A binder for this site on a DUF6894 domain-containing protein from Alphaproteobacteria has to cover greasy side chains while accommodating the charges beside them. The largely helical surface sets isoleucine, proline, phenylalanine and leucine next to lysine, arginine and glutamate, which are costly to bury without polar partners.

Target sequence: MGRFYFHVRAGDEITLDEEGTELPDLSAAEDEAVLAARELLAEAIKSGTPEVSEVLVIADEVGRPLSTVPLETVLPRFLKK

Starting minibinder, 81 residues: SVRDLLKKIIEFLERRTDEKSKNVANFFREMQADEEMSPLDMIIYLYYVFGSMVRDMGEEGLEEALRLMDEVKRMRAELAQ

Modelled complex:
């Protein structure tokens, strides 16, 4: 068990997850990040924004980056360049 | 079939006049044109993208949207087995 933080990086900006989520391990955190990426994709599609360049950054309690999930990884092939 | 459900959802969204519905309908039309996408992938995108639209909706058209979303949920559960 650990607390994982799911930050969103978009170009020069980062949106911090202030709350965090208690999850069993990093593999569980990566699964959660995929779900979050799908939600971000849905918002981008609704907004009509064709470029999806955001990256989810999974971090620990001290801010150390553990893994990344680019939104590109959840894009359907017909949207990839 | 998933493609029949996709057609119903596209037609539902195209009857609406708001910009988000137009954007999502365009995305689903591009998905519809992809002859190689698996039914499982299609239902995953329907679940997350159409589901996001339903969560944003007000009362107009909500009853039909919820029926379509129930079909999406049922097919997702069947295909994810």
């Amino acid at each position: 068990m650990g607390r994982f933080y799911f930050h969103v990086r978009a170009g020069d900006e980062i949106t911090l997850d202030e709350e965090g989520t208690e999850l069993p391990d990093l593999s569980a955190a990566e699964d959660e990040a995929v779900l979050a990426a799908r939600e971000l994709l849905a918002e981008a599609i609704k907004s009509g924004t064709p470029e999806v360049s955001e990256v989810l950054v999974i971090a620990d309690e001290v801010g150390r980056p553990l893994s990344t999930v680019p939104l590109e990884t959840v894009l359907p092939r017909f949207l990839k360049k | 079939s998933v493609r029949d459900l996709l057609k119903k959802i596209i037609e539902f969204l195209e009857r609406r006049t708001d910009e988000k519905s137009k954007n999502v309908a365009n995305f689903f039309r591009e998905m519809q044109a992809d002859e190689e996408m698996s039914p499982l992938d299609m239902i995953i995108y329907l679940y997350y993208v159409f589901g996001s639209m339903v969560r944003d909706m007000g009362e107009e058209g909500l009853e039909e949207a919820l029926r379509l979303m129930d079909e999406v949920k049922r097919m997702r559960a069947e295909l994810a087995q």

All structures and binding effects here are computed, and however believable, none has been measured. Each round makes swaps in the reference, the best binder so far, and they carry forward only if the variant ranks higher.

## Round 1: Val24 and Met37

Valine 24 to phenylalanine alters a contact with target Lys46, and methionine 37 to glycine removes a loop side chain resting on target Phe78. Computed binding goes down. Phe24 adds target Ile45, but Gly37 only grazes target Arg77. Lost cover on Phe78 may be responsible, though the swaps are not separated.

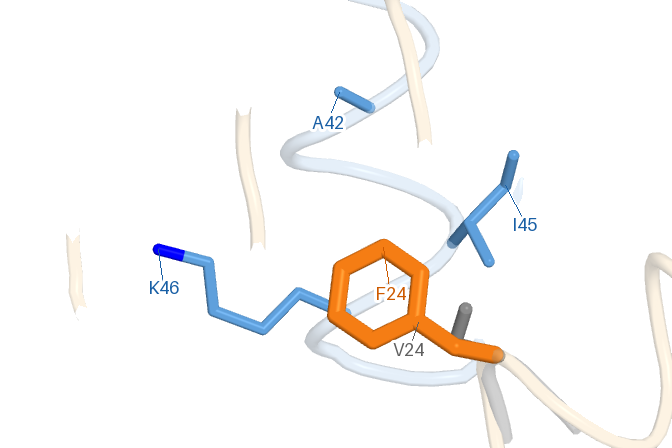
Valine 24 to phenylalanine, with the old side chain gray, the new one orange, and target Ala42, Ile45 and Lys46 blue. Only one of the repeated predictions is pictured each time, with dashes for its possible hydrogen bonds; the text goes by what most predictions agree on, which may be fewer bonds.

## Round 2: Glu30 and Met53

Glutamate 30 to methionine and methionine 53 to leucine replace residues touching target Phe78 and Lys46, respectively. Predicted affinity increases, and both swaps are kept. Met30 reaches target Leu79 as well as Phe78, while Leu53 stays against Lys46. A nonpolar chain plausibly suits that greasy patch better than a carboxylate, but either swap could contribute.

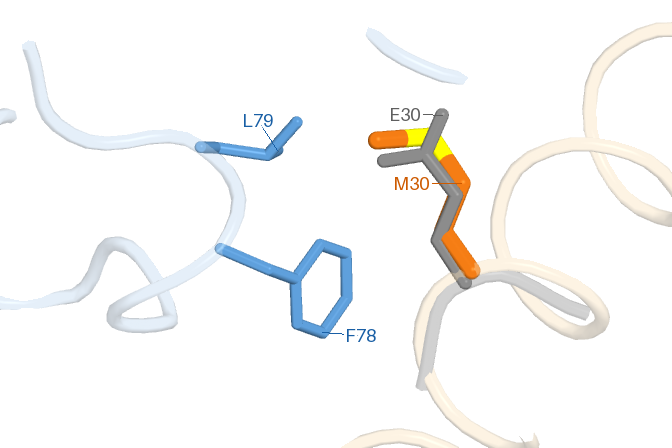
Glutamate 30 to methionine, beside target Phe78 and Leu79.

## Round 3: Ala33 and Arg55

Alanine 33 to glutamate changes a residue with no lasting target contact, and arginine 55 to lysine changes the salt-bridge partner of target Glu39. Computed binding holds level. Neither new residue engages the target, suggesting that the bridge adds little.

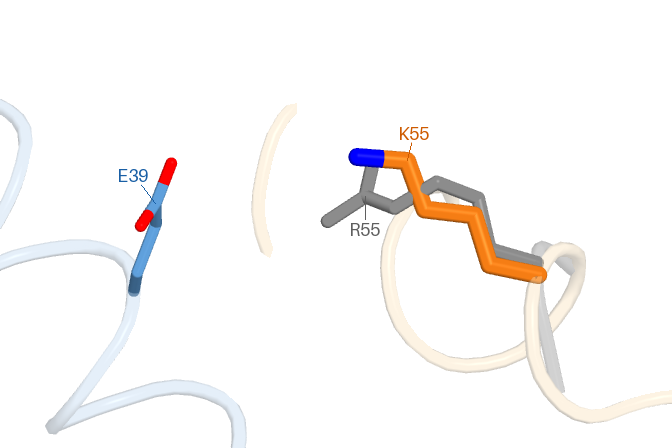
Arginine 55 to lysine, near target Glu39.

## Round 4: Ala25

Alanine 25 to leucine enlarges a helix 2 residue outside the interface. The variant outperforms the reference in silico and replaces it. Leu25 also stays off the target, but binder Ile44 now meets target Arg38, and binder Tyr45 meets target Leu41. The benefit may be indirect, through packing within the binder.

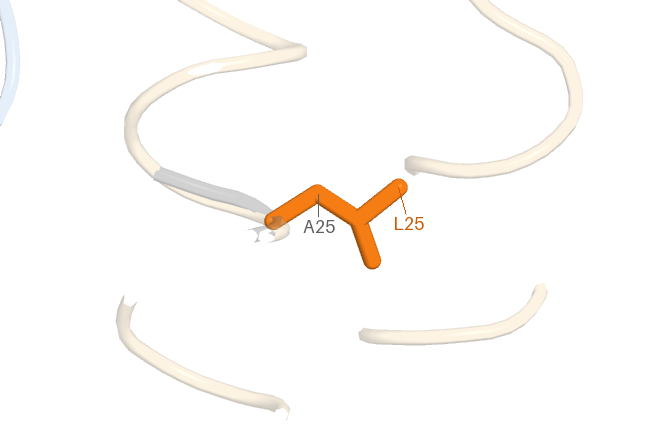
Alanine 25 to leucine, with no target residue close enough to draw.

## Round 5: Arg55

Arginine 55 to lysine, this time alone, replaces the helix 3 residue paired with target Glu39. Predicted affinity is essentially unchanged. Lys55 keeps the charge but loses the bridge, whose attraction may be largely offset by the cost of shedding water.

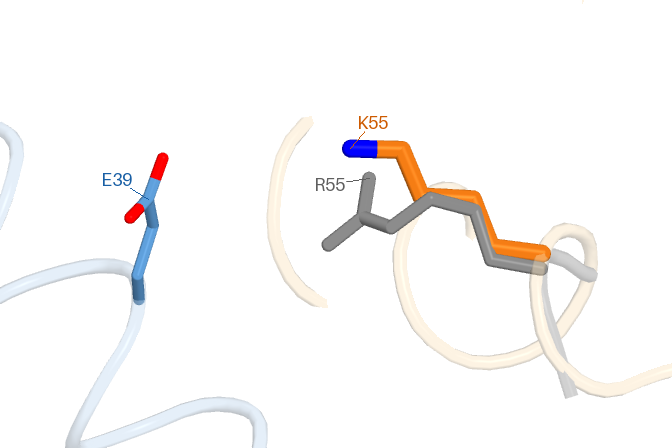
Arginine 55 to lysine, shown with target Glu39.

## Round 6: Tyr48 and Ser52

The swaps are tyrosine 48 to phenylalanine and serine 52 to tyrosine, both in helix 3. Tyr48 lies against target Arg38 and Glu39, and Ser52 hydrogen-bonds to target Glu43 and Lys46. Computed binding goes down sharply. Phe48 touches target Arg38 and Leu41, while Tyr52 spreads over target Glu39, Ala42 and Glu43 without the serine's hydrogen bonds. A bulky ring probably fits this polar spot poorly, although Phe48 may share the blame.

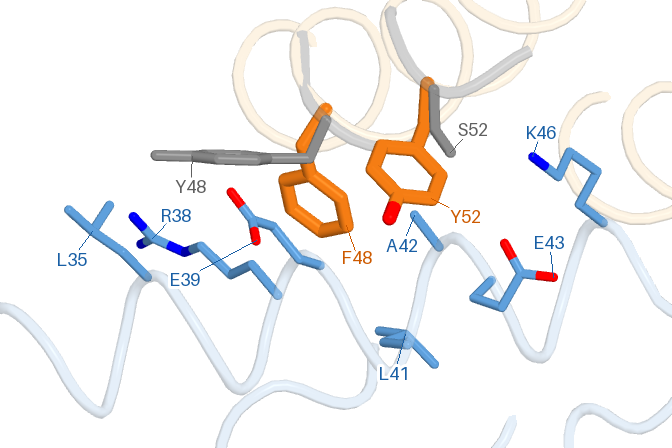
Serine 52 to tyrosine and tyrosine 48 to phenylalanine, with target residues including Arg38, Glu39, Glu43 and Lys46.

## Round 7: Arg76

Arginine 76 to lysine affects a binder position in helix 4 with no stable target contact. The variant matches the reference in silico. Lys76 preserves the charge and likewise finds no target partner.

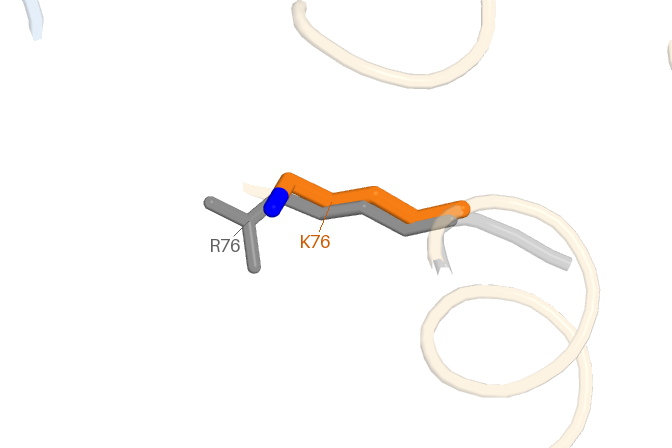
Arginine 76 to lysine, with no target residue within drawing range.

## Round 8: Met30 and Met31

Methionine 30 to phenylalanine and methionine 31 to valine replace neighbours that cover target Phe78, with Met30 also touching target Leu79. The pair is predicted to weaken binding greatly. Neither replacement holds a target contact, and binder Phe27 loses target Pro76. Flexible methionines may mould to this patch in a way that a rigid ring and a short branch together cannot.

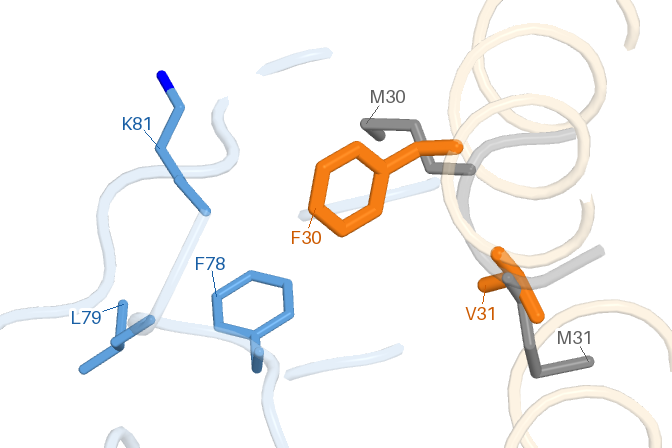
Methionine 30 to phenylalanine and methionine 31 to valine, near target Phe78, Leu79 and Lys81.

## Round 9: Asp56

Aspartate 56 to glutamate lengthens the acid that forms a salt bridge with target Lys46. Computed binding stays about the same. Glu56 retains the bridge and also lies along the lysine, so either length seems acceptable.

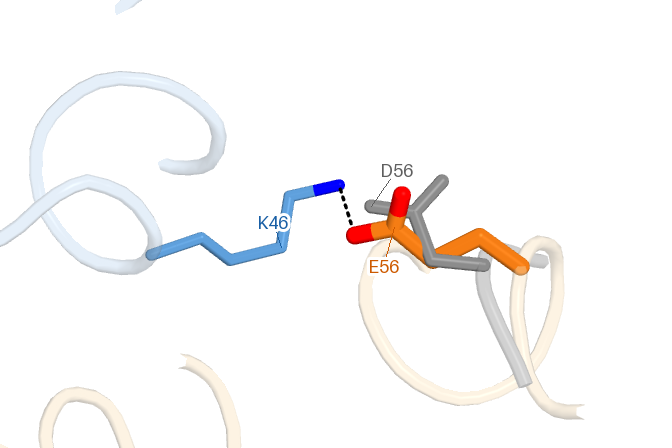
Aspartate 56 to glutamate, beside target Lys46.

## Round 10: Phe27 and Ile44

Phenylalanine 27 to isoleucine removes a ring nestled among target Ile45, Pro76, Phe78 and Leu79, while isoleucine 44 to lysine changes a contact with target Arg38. Predicted affinity decreases steeply. Ile27 trades Pro76 for target Pro50, and Lys44 hardly reaches Arg38. Poorer filling of the patch and a positive charge near arginine could both hurt, despite new polar contacts elsewhere.

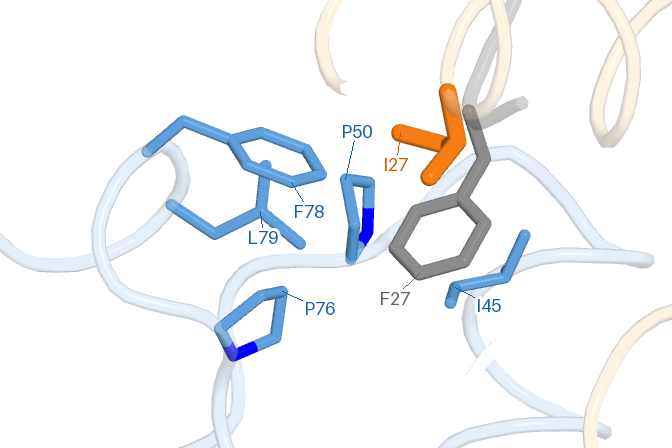
Phenylalanine 27 to isoleucine, among target Ile45, Pro50, Pro76, Phe78 and Leu79.

## Round 11: Phe27

Phenylalanine 27 to leucine changes only the ring in that same hydrophobic cluster. This variant underperforms in silico. Leu27 keeps target Ile45, Phe78 and Leu79 but misses Pro76, suggesting that the ring's reach and shape matter beyond its greasiness.

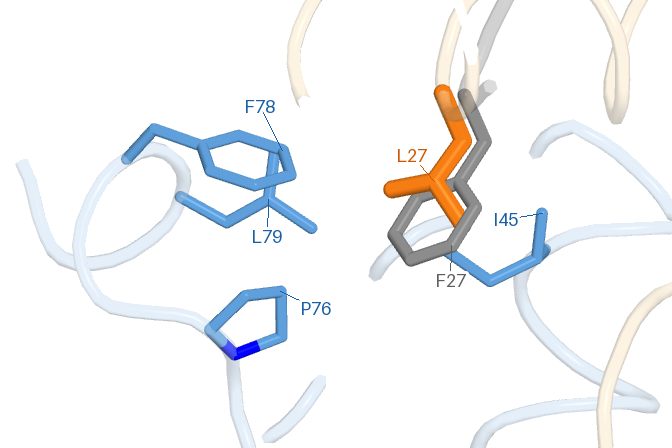
Phenylalanine 27 to leucine, among target Ile45, Pro76, Phe78 and Leu79.

## Round 12: Met37

Methionine 37 to glutamate puts an acid at the loop position resting on target Phe78. The swap is predicted to weaken binding. Glu37 merely brushes target Arg77 and Phe78 and forms no salt bridge. Like glycine earlier, it probably fails to supply the nonpolar cover that methionine gives.

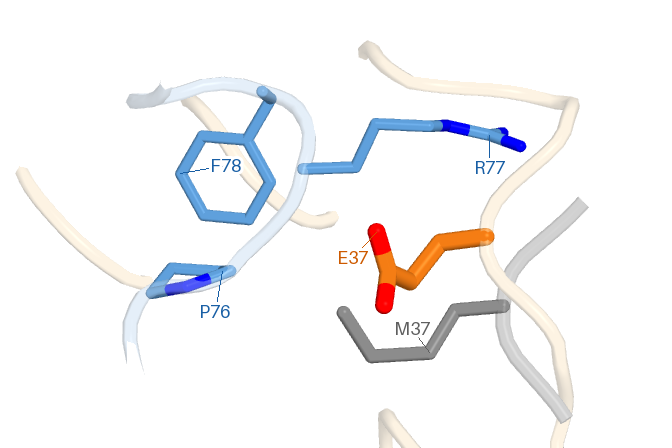
Methionine 37 to glutamate, near target Pro76, Arg77 and Phe78.

## Round 13: Lys20 and Met31

Lysine 20 to glutamate reverses a charge touching target Lys46, and methionine 31 to isoleucine reshapes a contact with target Phe78. Predicted affinity holds steady. Glu20 touches Lys46 without a salt bridge. Ile31 spans target Pro76 and Phe78 as binder Met37 leaves Phe78, so gains and losses may cancel.

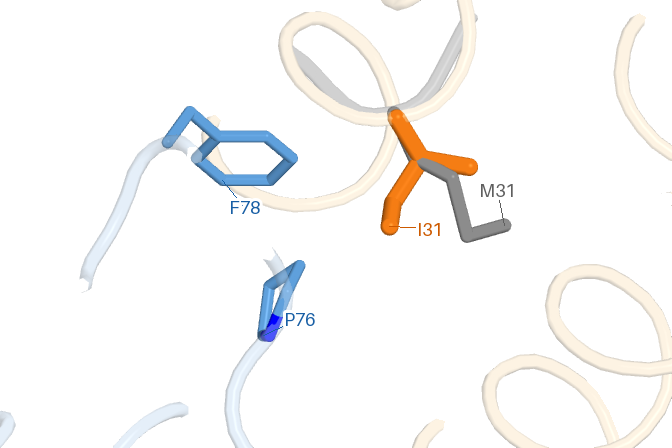
Methionine 31 to isoleucine, beside target Pro76 and Phe78.

## Round 14: Tyr45 and Leu46

In the binder's helix 3, the swaps are tyrosine 45 to histidine and leucine 46 to isoleucine. Tyr45 touches target Leu41 and Pro76 and hydrogen-bonds to the backbone of target Val74, whereas Leu46 has no regular target partner. Computed binding goes up, and both swaps join the reference. His45 retains only Pro76, Ile46 stays off the target, and binder Asp56 now also leans on target Lys46. These contacts do not readily explain the gain.

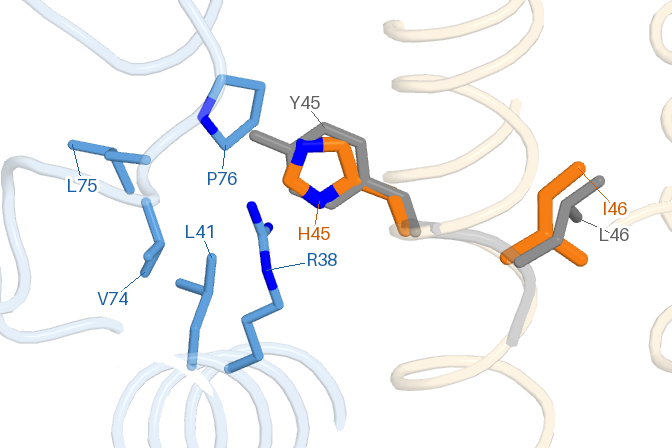
Tyrosine 45 to histidine and leucine 46 to isoleucine, with target Arg38, Leu41, Val74, Leu75 and Pro76.

## Round 15: Tyr48 and Arg55

Tyrosine 48 to glutamate replaces the ring lying on target Arg38 and Glu39, and arginine 55 to lysine again replaces Glu39's salt-bridge partner. Predicted affinity decreases. Glu48 touches only Arg38, and Lys55 disengages. Since the lysine swap was neutral earlier, the likelier cause is trading a broad ring for an acid near Glu39.

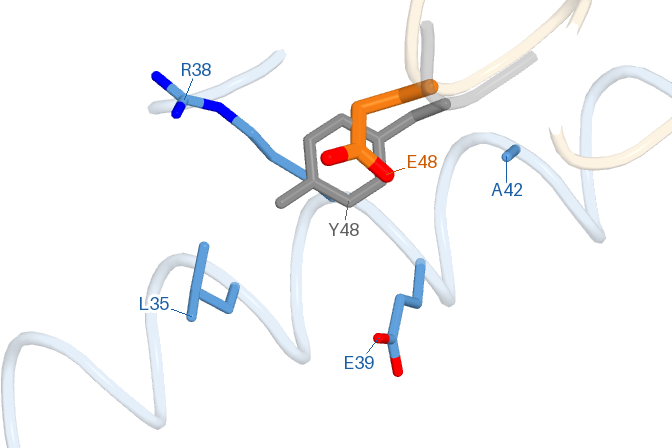
Tyrosine 48 to glutamate, near target Leu35, Arg38, Glu39 and Ala42.

## Round 16: Asn23 and Val72

Asparagine 23 to histidine comes with valine 72 to isoleucine. Asn23 touches target Lys46 and Gly48 and hydrogen-bonds to the lysine's backbone, while Val72 sits outside the interface. The variant roughly ties with the reference in silico. His23 adds target Ser47 and a hydrogen bond to the Gly48 backbone, and Ile72 remains uninvolved. Extra polar contacts may only repay the loss of bonds to water.

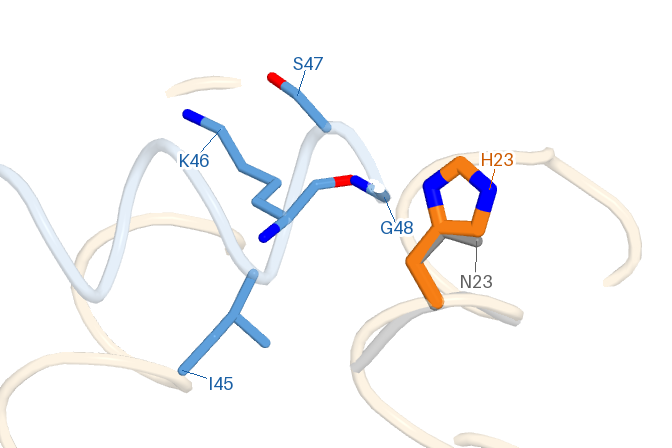
Asparagine 23 to histidine, beside target Ile45, Lys46, Ser47 and Gly48.

## Round 17: Tyr48 and Ser52

Tyrosine 48 to phenylalanine and serine 52 to tyrosine recur in the current reference, where Tyr48 still meets target Arg38 and Glu39 and Ser52 bonds to target Glu43 and Lys46. Computed binding goes down. Phe48 preserves its contacts, but Tyr52 rests on target Glu39 and Ala42 without hydrogen bonds, and binder Arg55 loses its bridge. This points toward position 52 without isolating it.

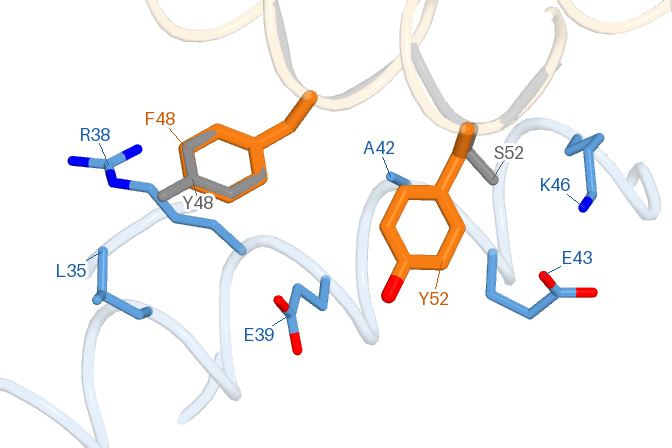
Serine 52 to tyrosine and tyrosine 48 to phenylalanine, with target residues including Arg38, Glu39, Ala42 and Lys46.

## What the predictions favor

The best design is the round 14 variant, which far outperforms the start in silico. It carries alanine 25 to leucine, glutamate 30 to methionine, tyrosine 45 to histidine, leucine 46 to isoleucine and methionine 53 to leucine.

Final sequence: SVRDLLKKIIEFLERRTDEKSKNVLNFFRMMQADEEMSPLDMIIHIYYVFGSLVRDMGEEGLEEALRLMDEVKRMRAELAQ

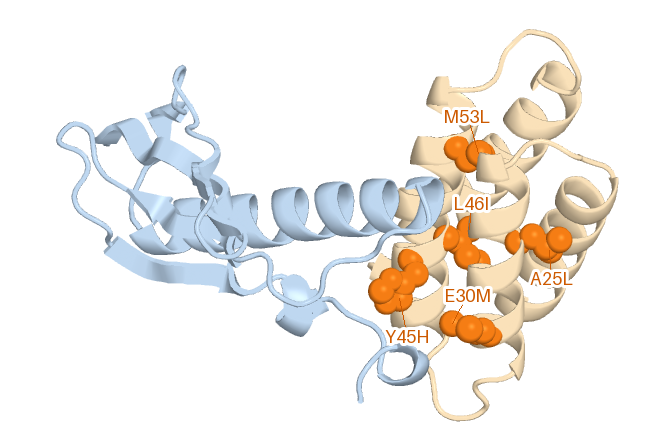
The final complex, with the target pale blue, the binder pale orange and side chains that differ from the start as orange spheres.

The predictions favor thorough nonpolar cover of target Ile45, Pro76, Phe78 and Leu79, supplied by an aromatic ring at binder position 27 and flexible methionines at 30, 31 and 37. Isoleucine also appears tolerable at 31. Around target Lys46, the favored binder combines packing from Val24 and Leu53 with hydrogen bonds from Asn23 and a small Ser52, plus an acid at 56. Binder Tyr48 covers target Arg38 and Glu39. Leu25 and the His45 and Ile46 pair are also favored in the binder, for less evident reasons, whereas its Arg55 bridge seems dispensable.

The models argue against aliphatic replacements at binder position 27 and acids at 37 or 48. With less certainty, because these swaps come in pairs, they also disfavor glycine at 37, lysine at 44, phenylalanine at 30 alongside valine at 31, and a bulky ring at 52.